# Fitting a nanobody to the ATP synthase epsilon chain

A tyrosine on a β-strand of the bacterial ATP synthase epsilon chain offered a binder both an aromatic ring to pack against and a hydroxyl for hydrogen bonding. A nanobody modelled at this site was edited in successive trials, each made from the best design so far, called the parent. All structures were predictions, and each edit's effect on binding was assessed by computation rather than measured.

Target sequence: MADTILLEIVTPLRKLLSKEVDEVTAPGRDGDFGVLAGHTPFLTTLRPGEIVYKKGSETAVLAVSGGYAEVLPDKTTILVDAAETEAEINTEAARAELQKAENALKALSQDDPAYAQAIDKIEYAQAKLRVKERKA

Starting nanobody: EVQLVESGGGLVQPGGSLTLSCAASGSIAGFNIVAWYRQAPGKKRELVAGITLEDMTFYMDSVKGRFTISRDNAKNSVYLQMNSLRAEDTAVYYCAAKYGFNIYRPFDYWGQGTLVTVSS

Predicted complex (target, then binder):
């Protein structure tokens, strides 16, 4: 029957991806998780990180911000505030984002609501840099 | 401009129950996340529960099993069912909503709050 899952990656601005794939790895808040066809349904939050998907011999990776995932036996939907493919990532822009977020963090206490936002921006920028390093 | 209106707060004895509701001036289903926050006197506002358009729910640890968040798009409302209430649940409860997908980041729209007092 179905040996694949439909992977959708959605931001508020667009549906970035809609593709049948063999497997997906995603950055759950409690750790990376993997999805194959027939996986039991669940919903979970995502931290910023990498989405990796495979179809046949093809492996692809994207950087994603925080959000959540809906996993169904034949469909996985990744809902995140931002996502960039390897081709979309600009290394120098990602480095600047990282430096800016690190500088902002220095000025914040852990009690400040902006502290968690700075950490999230750091993690997303780092994920983008890791995606590009795989191609270098 | 979107306005959020909470209702259902009041005085209740420990072990009792209340249902809070949140309605929007526009459509509540237009937000990707709706959440309840609370703020006790002298404490920081904290996330209590949230719900997404896909009906993914989130709860702080101290309320899991006692509180249930739900959405009824036909009634244009999000509800917080609070059971087994404790004195520590005394707070002003706020409805918040956003278009983003990350529940742990700031919300854009806030209600005025409704007071819940749990007292003998």
């Amino acid at each position: 029957m179905a040996d694949t899952i439909l992977l959708e990656i959605v931001t508020p601005l667009r549906k970035l991806l809609s593709k049948e794939v063999d497997e997906v790895t995603a950055p759950g808040r409690d750790g990376d998780f993997g999805v194959l066809a027939g996986h039991t349904p669940f919903l979970t939050t995502l931290r910023p990180g990498e989405i990796v998907y495979k179809k046949g011999s093809e492996t692809a990776v994207l950087a994603v911000s925080g959000g959540y995932a809906e996993v169904l036996p034949d469909k996985t939907t990744i809902l995140v505030d931002a996502a960039e493919t390897e081709a979309e990532i600009n290394t120098e822009a990602a480095r600047a984002e990282l430096q800016k977020a690190e500088n902002a963090l220095k000025a914040l206490s852990q009690d400040d609501p902006a502290y968690a936002q700075a950490i999230d921006k750091i993690e997303y920028a780092q994920a983008k840099l890791r995606v590009k390093e795989r191609k270098a | 401009e979107v306005q959020l209106v909470e209702s259902g707060g009041g005085l209740v004895q420990p072990g009792g129950s209340l249902t809070l509701s949140c309605a929007a001036s526009g459509s509540i289903a237009g937000f990707n996340i709706v959440a309840w926050y609370r703020q006790a006197p002298g404490k920081k506002r904290e996330l209590v529960a949230g719900i997404t358009l896909e009906d993914m729910t989130f709860y702080m640890d101290s309320v899991k099993g006692r509180f249930t968040i739900s959405r009824d798009n036909a009634k244009n409302s999000v509800y917080l069912q609070m059971n087994s209430l404790r004195a520590e649940d005394t707070a002003v409860y706020y409805c918040a909503a956003k278009y983003g997908f990350n529940i742990y980041r700031p919300f854009d729209y806030w209600g005025q709050g409704t007071l819940v007092t749990v007292s003998s």

Numbering runs sequentially along each chain and follows no antibody scheme. In the starting model, Thr52, Glu54 and Met56 of the binder's CDR2 loop gathered around that tyrosine, Tyr68, while binder Phe58 rested on target Thr45. In CDR3, Phe101 lay against target Thr11, Pro12, Tyr68, Leu79 and Val80, with a backbone hydrogen bond to Asp81. Further along, binder Arg105 reached a target helix carrying Gln117 and Asp120.

## Trial 1: Thr52Met, Phe58Asp and Arg105Phe

Together, Thr52Met, Phe58Asp and Arg105Phe were predicted to be strongly deleterious. In the parent, these positions met target Tyr68, Thr45 and the helix, respectively, and Arg105 formed a salt bridge with target Asp120. The variant could not be placed reliably. Putting a charge where a ring had packed may have been costly, but no single edit could be blamed.

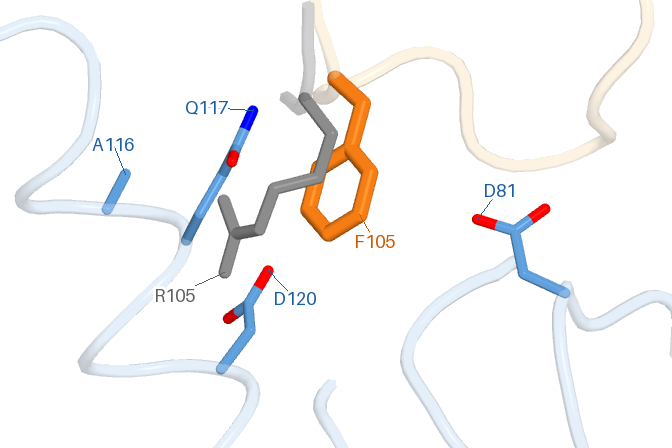
Arg105Phe is shown with the old side chain in gray, the new one in orange, and target residues including Gln117 and Asp120 in blue. Here and below, any dashes link polar atoms that lie close in one sampled model; the discussion ignores those that don't recur across predictions.

## Trial 2: Gly100Ile

Gly100Ile, in CDR3, ranked far lower than the parent. The glycine had only grazed target Asp81, yet its replacement left no dependable model of the complex. Glycine takes little room and permits unusual backbone angles, so a branched side chain may have disturbed the loop beside Phe101.

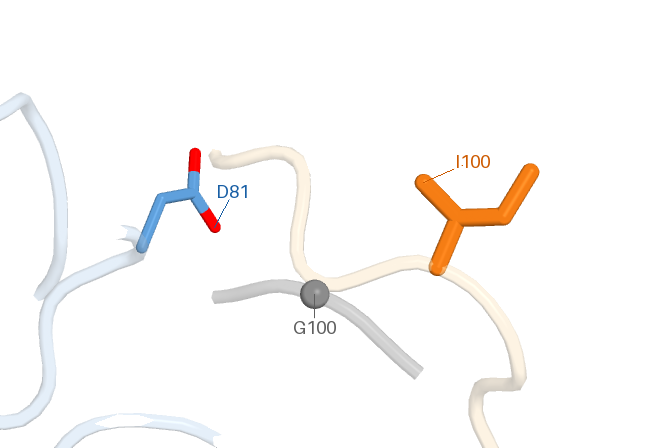
Gly100Ile is shown beside target Asp81.

## Trial 3: Phe31Leu

The CDR1 edit Phe31Leu was predicted to be neutral and was not kept. Neither side chain made a consistent contact with the target, which probably explained why exchanging one hydrophobic residue for another mattered little.

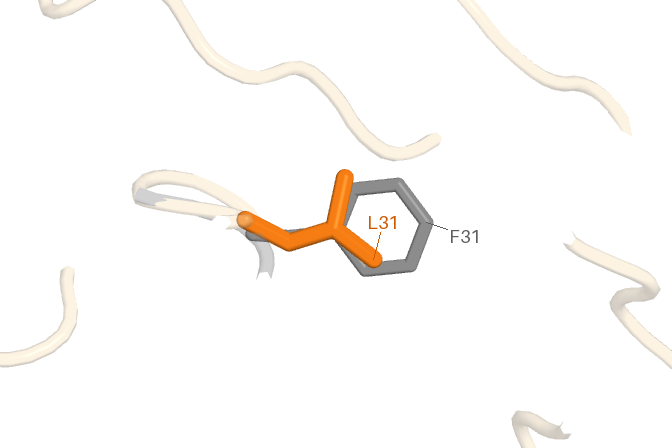
Phe31Leu is shown with no target residue near enough to draw.

## Trial 4: Thr52Tyr, Asn102Leu and Pro106Asn

With Thr52Tyr, Asn102Leu and Pro106Asn, the design ranked far lower. The original residues had packed against target Tyr68, rested on Gly66 and brushed Gln117, respectively. Their replacements gave no trustworthy binding geometry. Extra bulk in CDR2, the loss of a polar amide and a looser CDR3 backbone were all possible causes.

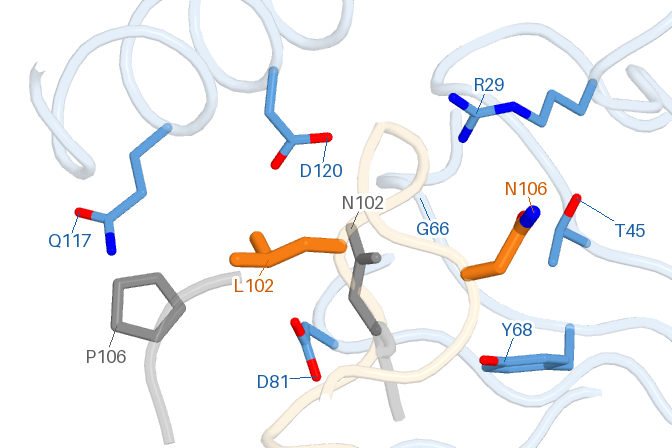
Asn102Leu and Pro106Asn are shown with target residues including Gly66, Asp81, Gln117 and Asp120.

## Trial 5: Thr52Ile, Met56Ile and Tyr104Gly

The combination of Thr52Ile, Met56Ile and Tyr104Gly was predicted to be highly deleterious. Thr52 had touched target Tyr68, Met56 had spread across target Leu43, Thr44, Thr45 and Tyr68, and Tyr104 had leaned on target Arg29. The variant's placement was uncertain, and the effect of reshaping CDR2 could not be separated from that of removing a ring from CDR3.

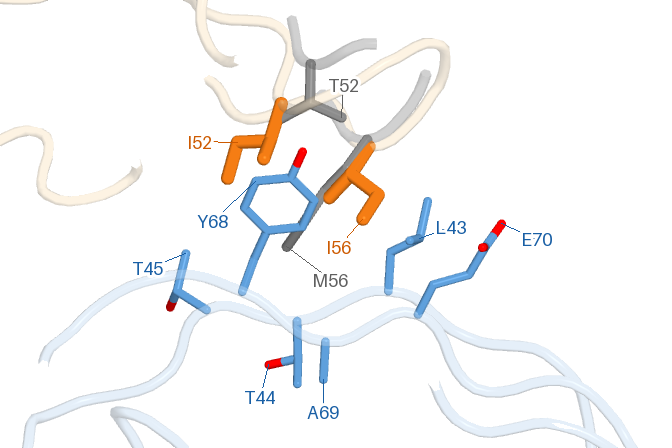
Met56Ile and Thr52Ile are laid onto the parent's pose, near target Leu43, Thr44, Thr45 and Tyr68.

## Trial 6: Thr52Val, Leu53Gln and Met56Tyr

Thr52Val, Leu53Gln and Met56Tyr ranked far below the parent as a set. All three original residues had bordered target Tyr68, Leu53 only marginally, and no convincing complex emerged without them. A rigid tyrosine may have fitted poorly where flexible methionine had lain, although the polarity changes at 52 and 53 could also have contributed.

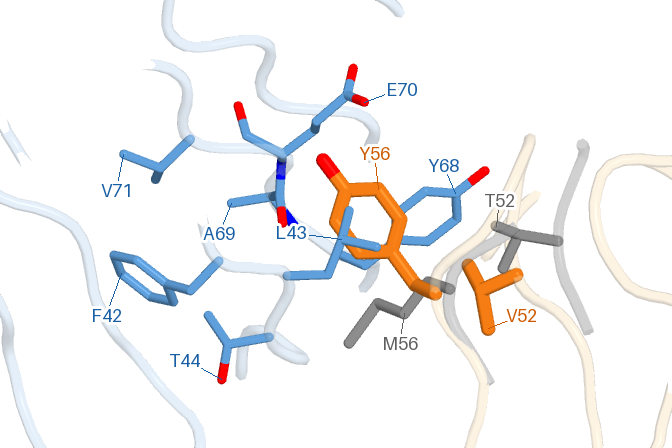
Met56Tyr and Thr52Val are superimposed on the parent's pose, near target Leu43, Tyr68 and Glu70.

## Trial 7: Glu54Gly

On its own, Glu54Gly was predicted to be strongly deleterious. The glutamate had both packed against target Tyr68 and hydrogen-bonded to it. Glycine offered no side chain for either role, and the binder no longer docked reliably. This parent appeared to depend on those contacts, or on a firmer CDR2 backbone than glycine provided.

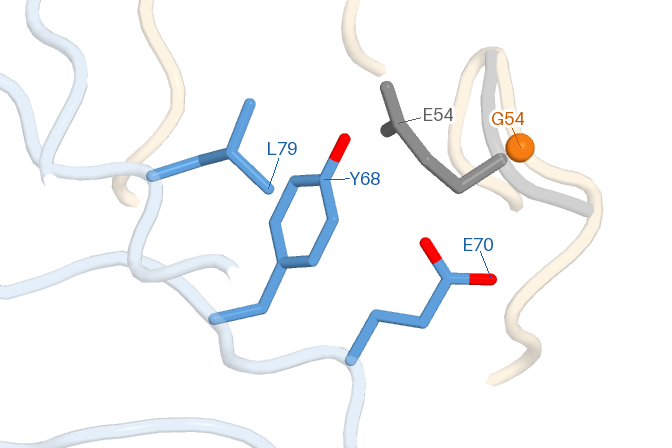
Glu54Gly is shown with target Tyr68, Glu70 and Leu79.

## Trial 8: Arg105Ala

Arg105Ala ranked higher and became the parent. Arginine had packed against target Gln117 and Asp120, forming a salt bridge with the latter, whereas alanine merely skimmed Asp81 and Gln117. The contacts alone did not explain the gain. Possibly the salt bridge had not repaid the cost of confining a long, charged side chain beside the helix.

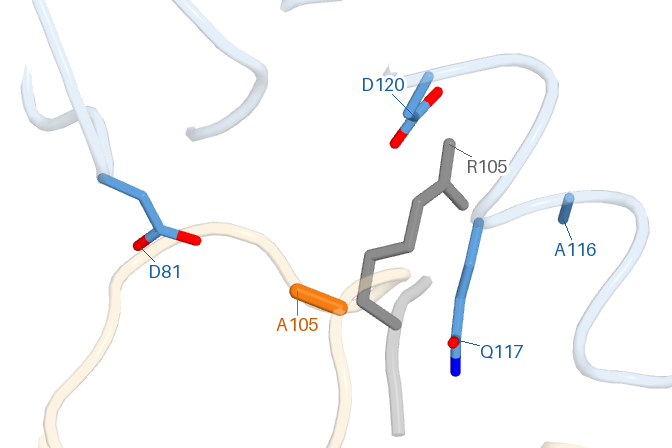
Arg105Ala is shown with target Asp81, Ala116, Gln117 and Asp120.

## Trial 9: Thr52Ile

Added to the Ala105 parent, Thr52Ile was predicted to be severely deleterious. Threonine had sat against target Tyr68, but the isoleucine variant had no well-defined placement. Both residues branch at the β-carbon, so the added bulk or missing hydroxyl was the likelier difficulty with the loops as they stood.

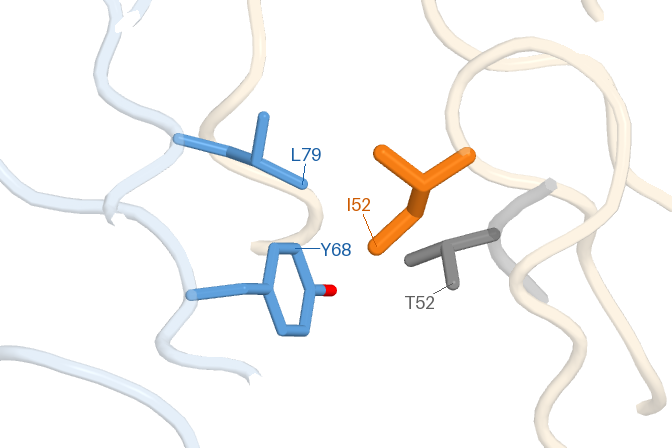
Thr52Ile is shown beside target Tyr68 and Leu79.

## Trial 10: Thr52Ile, Asp55Glu and Ile103Pro

Thr52Ile, Asp55Glu and Ile103Pro together were predicted to be strongly beneficial, and all three were carried forward with Ala105. The binder shifted on the target. Ile52 kept the contact with target Tyr68 and added Leu43, while Glu55 lost the aspartate's faint touch on Leu43. Ile103 had made no lasting contact, but Pro103 packed against target Thr45, Gly67 and Tyr68.

Elsewhere, binder Ile33 reached target Tyr68, and Glu54 gave up its hydrogen bond to that residue. Met56 moved from target Thr44 and Tyr68 to Glu70 and Leu79. Because Thr52Ile alone had ranked far lower, its effect evidently depended on its companions. Proline restricts the backbone and may have shaped CDR3 for an arrangement that accommodated isoleucine, though this trial did not isolate it.

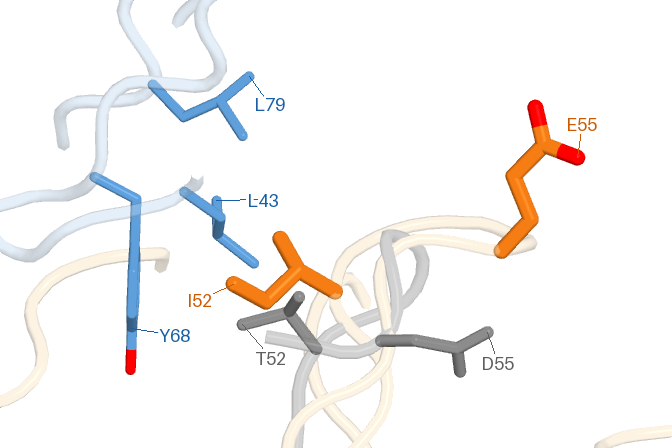
Thr52Ile and Asp55Glu are shown with target Leu43, Tyr68 and Leu79.

## Trial 11: Met56Ile, Pro103Ser and Tyr104Gly

Against the new parent, Met56Ile, Pro103Ser and Tyr104Gly ranked far lower. Ile56 kept target Glu70 but traded Leu79 for Leu43. Ser103 retained proline's partners and added a hydrogen bond to the backbone of target Gly67.

The largest change in contacts was at 104. Tyrosine had packed against target Arg47, Gly66, Ala116 and Asp120, with a backbone-to-backbone hydrogen bond to Gln117, while glycine only grazed Arg29. Binder Asn102 also left target Gly66. Losing the ring was a plausible cause, but the other edits could not be excluded.

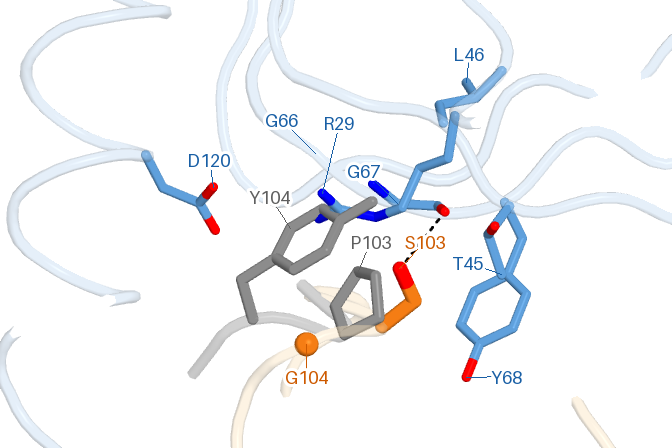
Pro103Ser and Tyr104Gly are shown with target residues including Thr45, Gly66, Gly67 and Tyr68.

## Trial 12: Ile52Arg

Ile52Arg was predicted to be highly deleterious. Isoleucine had nestled against target Leu43 and Tyr68, and with arginine no reliable complex was obtained. A long, charged side chain probably suited this largely nonpolar patch poorly.

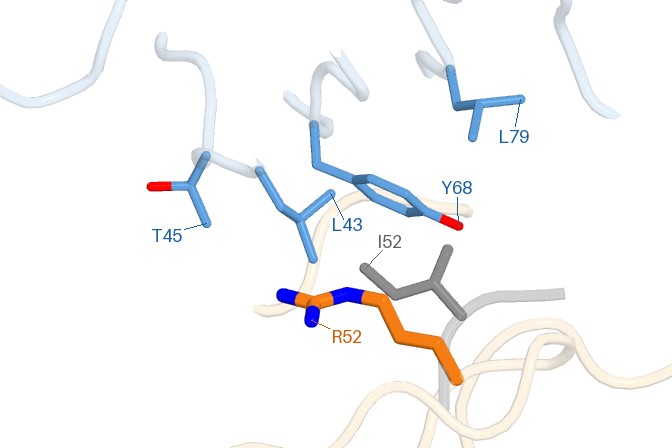
Ile52Arg is shown with target Leu43, Thr45, Tyr68 and Leu79.

## Trial 13: Leu53Gly, Glu55Asp and Ala105Arg

Leu53Gly, combined with the reversions Glu55Asp and Ala105Arg, ranked lower. Glycine gave up leucine's packing against target Leu79, position 55 stayed clear of the target, and arginine only brushed target Gln117, where alanine had packed. Binder Asn32 gained target Pro12, but Ile52, Phe101 and Asn102 lost target Leu43, Val10 and Gly66, respectively. The result agreed with the earlier preference for Ala105, although removing Leu53 might equally have accounted for it.

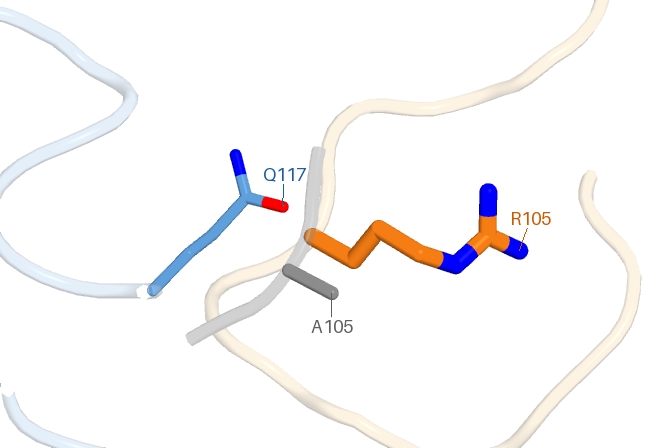
Ala105Arg is shown beside target Gln117.

## Trial 14: Glu54Asp, Met56Ile and Tyr104Gly

A strongly deleterious effect was predicted for Glu54Asp, Met56Ile and Tyr104Gly. Neither acid at 54 engaged the target steadily, Ile56 again exchanged target Leu79 for Leu43, and Gly104 kept none of tyrosine's contacts. Ile52 also lost target Leu43, and Asn102 lost target Gly66. Since Pro103 was intact this time, suspicion fell on the two edits shared with trial 11, without distinguishing between them.

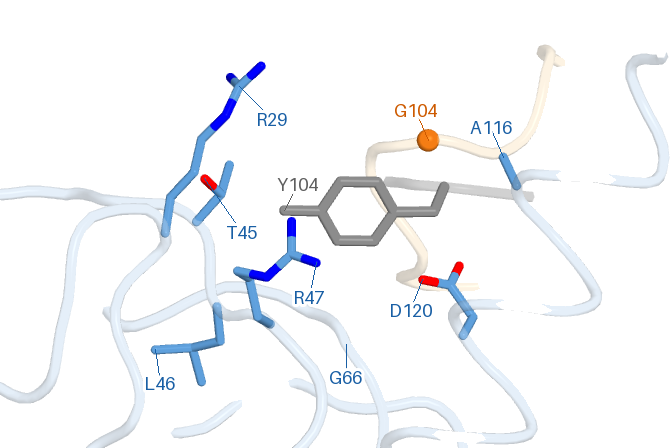
Tyr104Gly is shown with target residues including Arg47, Gly66, Ala116 and Asp120.

## Trial 15: Gly100Asn

The Gly100Asn variant ranked lower than the parent. Both residues lay at the edge of contact with target Pro12 and Asp81, and the differences appeared further along CDR3: Asn102 lost target Gly66, and Tyr104 lost target Gly66 and Ala116. As with isoleucine earlier, a side chain at 100 seemed to disturb the loop's shape.

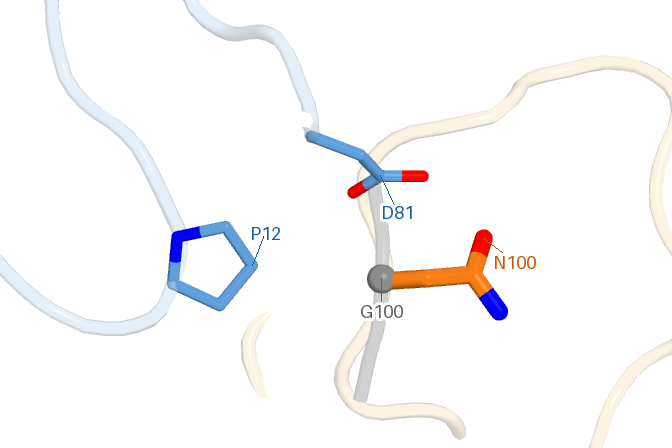
Gly100Asn is shown near target Pro12 and Asp81.

## Trial 16: Pro103Ile

The reversion Pro103Ile was predicted to be strongly deleterious. Packing against target Thr45, Gly67 and Tyr68 disappeared at this position. Ile33 also lost target Tyr68, Ile52 lost target Leu43, and Tyr104 moved from target Gly66 back to Arg29. This single edit isolated proline's importance to the parent and suggested that it organized contacts across all three binding loops.

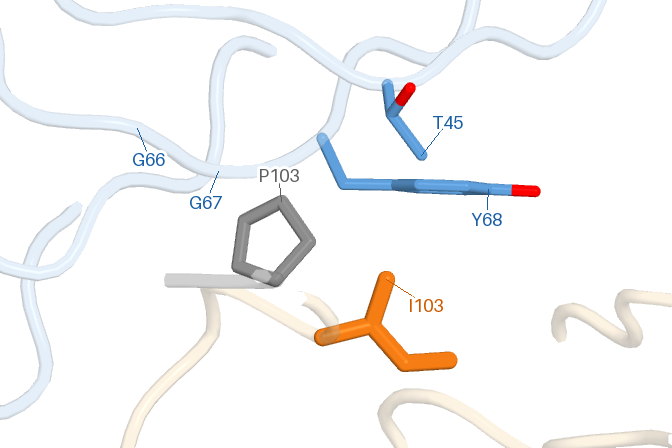
Pro103Ile is shown with target Thr45, Gly66, Gly67 and Tyr68.

## Trial 17: Phe58Trp

With Phe58Trp, the design ranked lower. Phenylalanine had lightly touched target Tyr68, whereas tryptophan found no consistent partner, and both Asn102 and Tyr104 lost target Gly66. The larger ring may have nudged the binder out of position while adding no packing of its own.

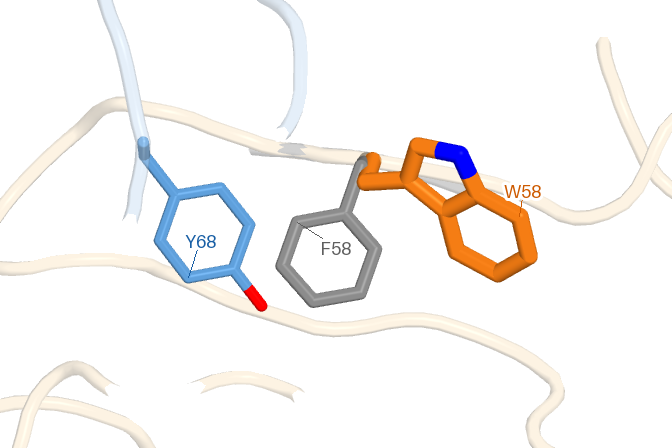
Phe58Trp is shown beside target Tyr68.

## Trial 18: Ile33Leu

Ile33Leu, in CDR1, was predicted to be severely deleterious. Leucine did not maintain isoleucine's contact with target Tyr68. Phe58 gained that tyrosine and Tyr104 gained target Arg29, but Ile52 lost target Leu43, Pro103 lost target Thr45, and the hydrogen bond from Asn102 to target Asp120 broke. Because the two side chains are isomers, branching appeared to matter more than hydrophobicity alone.

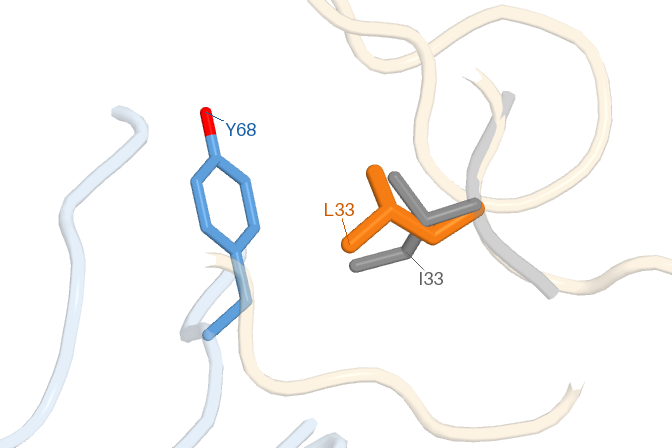
Ile33Leu is shown next to target Tyr68.

## The final design

The best design overall came from trial 10 and carried Thr52Ile, Asp55Glu, Ile103Pro and Arg105Ala. It ranked far higher than the starting nanobody, and its interface was predicted with moderate confidence.

Final nanobody: EVQLVESGGGLVQPGGSLTLSCAASGSIAGFNIVAWYRQAPGKKRELVAGIILEEMTFYMDSVKGRFTISRDNAKNSVYLQMNSLRAEDTAVYYCAAKYGFNPYAPFDYWGQGTLVTVSS

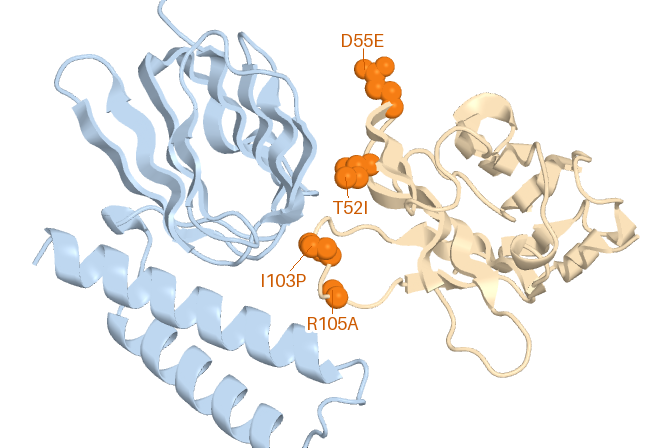
The whole final complex is shown with the target in pale blue, the binder in pale orange, and side chains that differ from the start as orange spheres.

## What this target wants from a binder

The predictions favored closely fitted nonpolar side chains around target Tyr68, supplied by binder Ile33, Ile52 and Pro103. These appeared to work as a group, since Ile52 was favored only in designs that also had Pro103. Beside them, Leu53 and Met56 covered target Leu79.

In CDR3, the favored design placed aromatic Phe101, which was never varied, against target Val10, Thr11, Pro12, Leu79 and Val80. Backbone hydrogen bonds joined Phe101 and Asn102 to target Asp81, and polar Asn102 also bonded to target Asp120. The Tyr104 ring spanned target Arg47, Gly66 and the helix, although it was never edited alone. Compact Ala105 and Pro106 rested on target Gln117.

The predictions argued against replacing Gly100, placing arginine at 52 or 105, enlarging Phe58 to tryptophan, or changing the branching at 33. Overall, they favored snug packing and a well-shaped CDR3, even at the price of a salt bridge.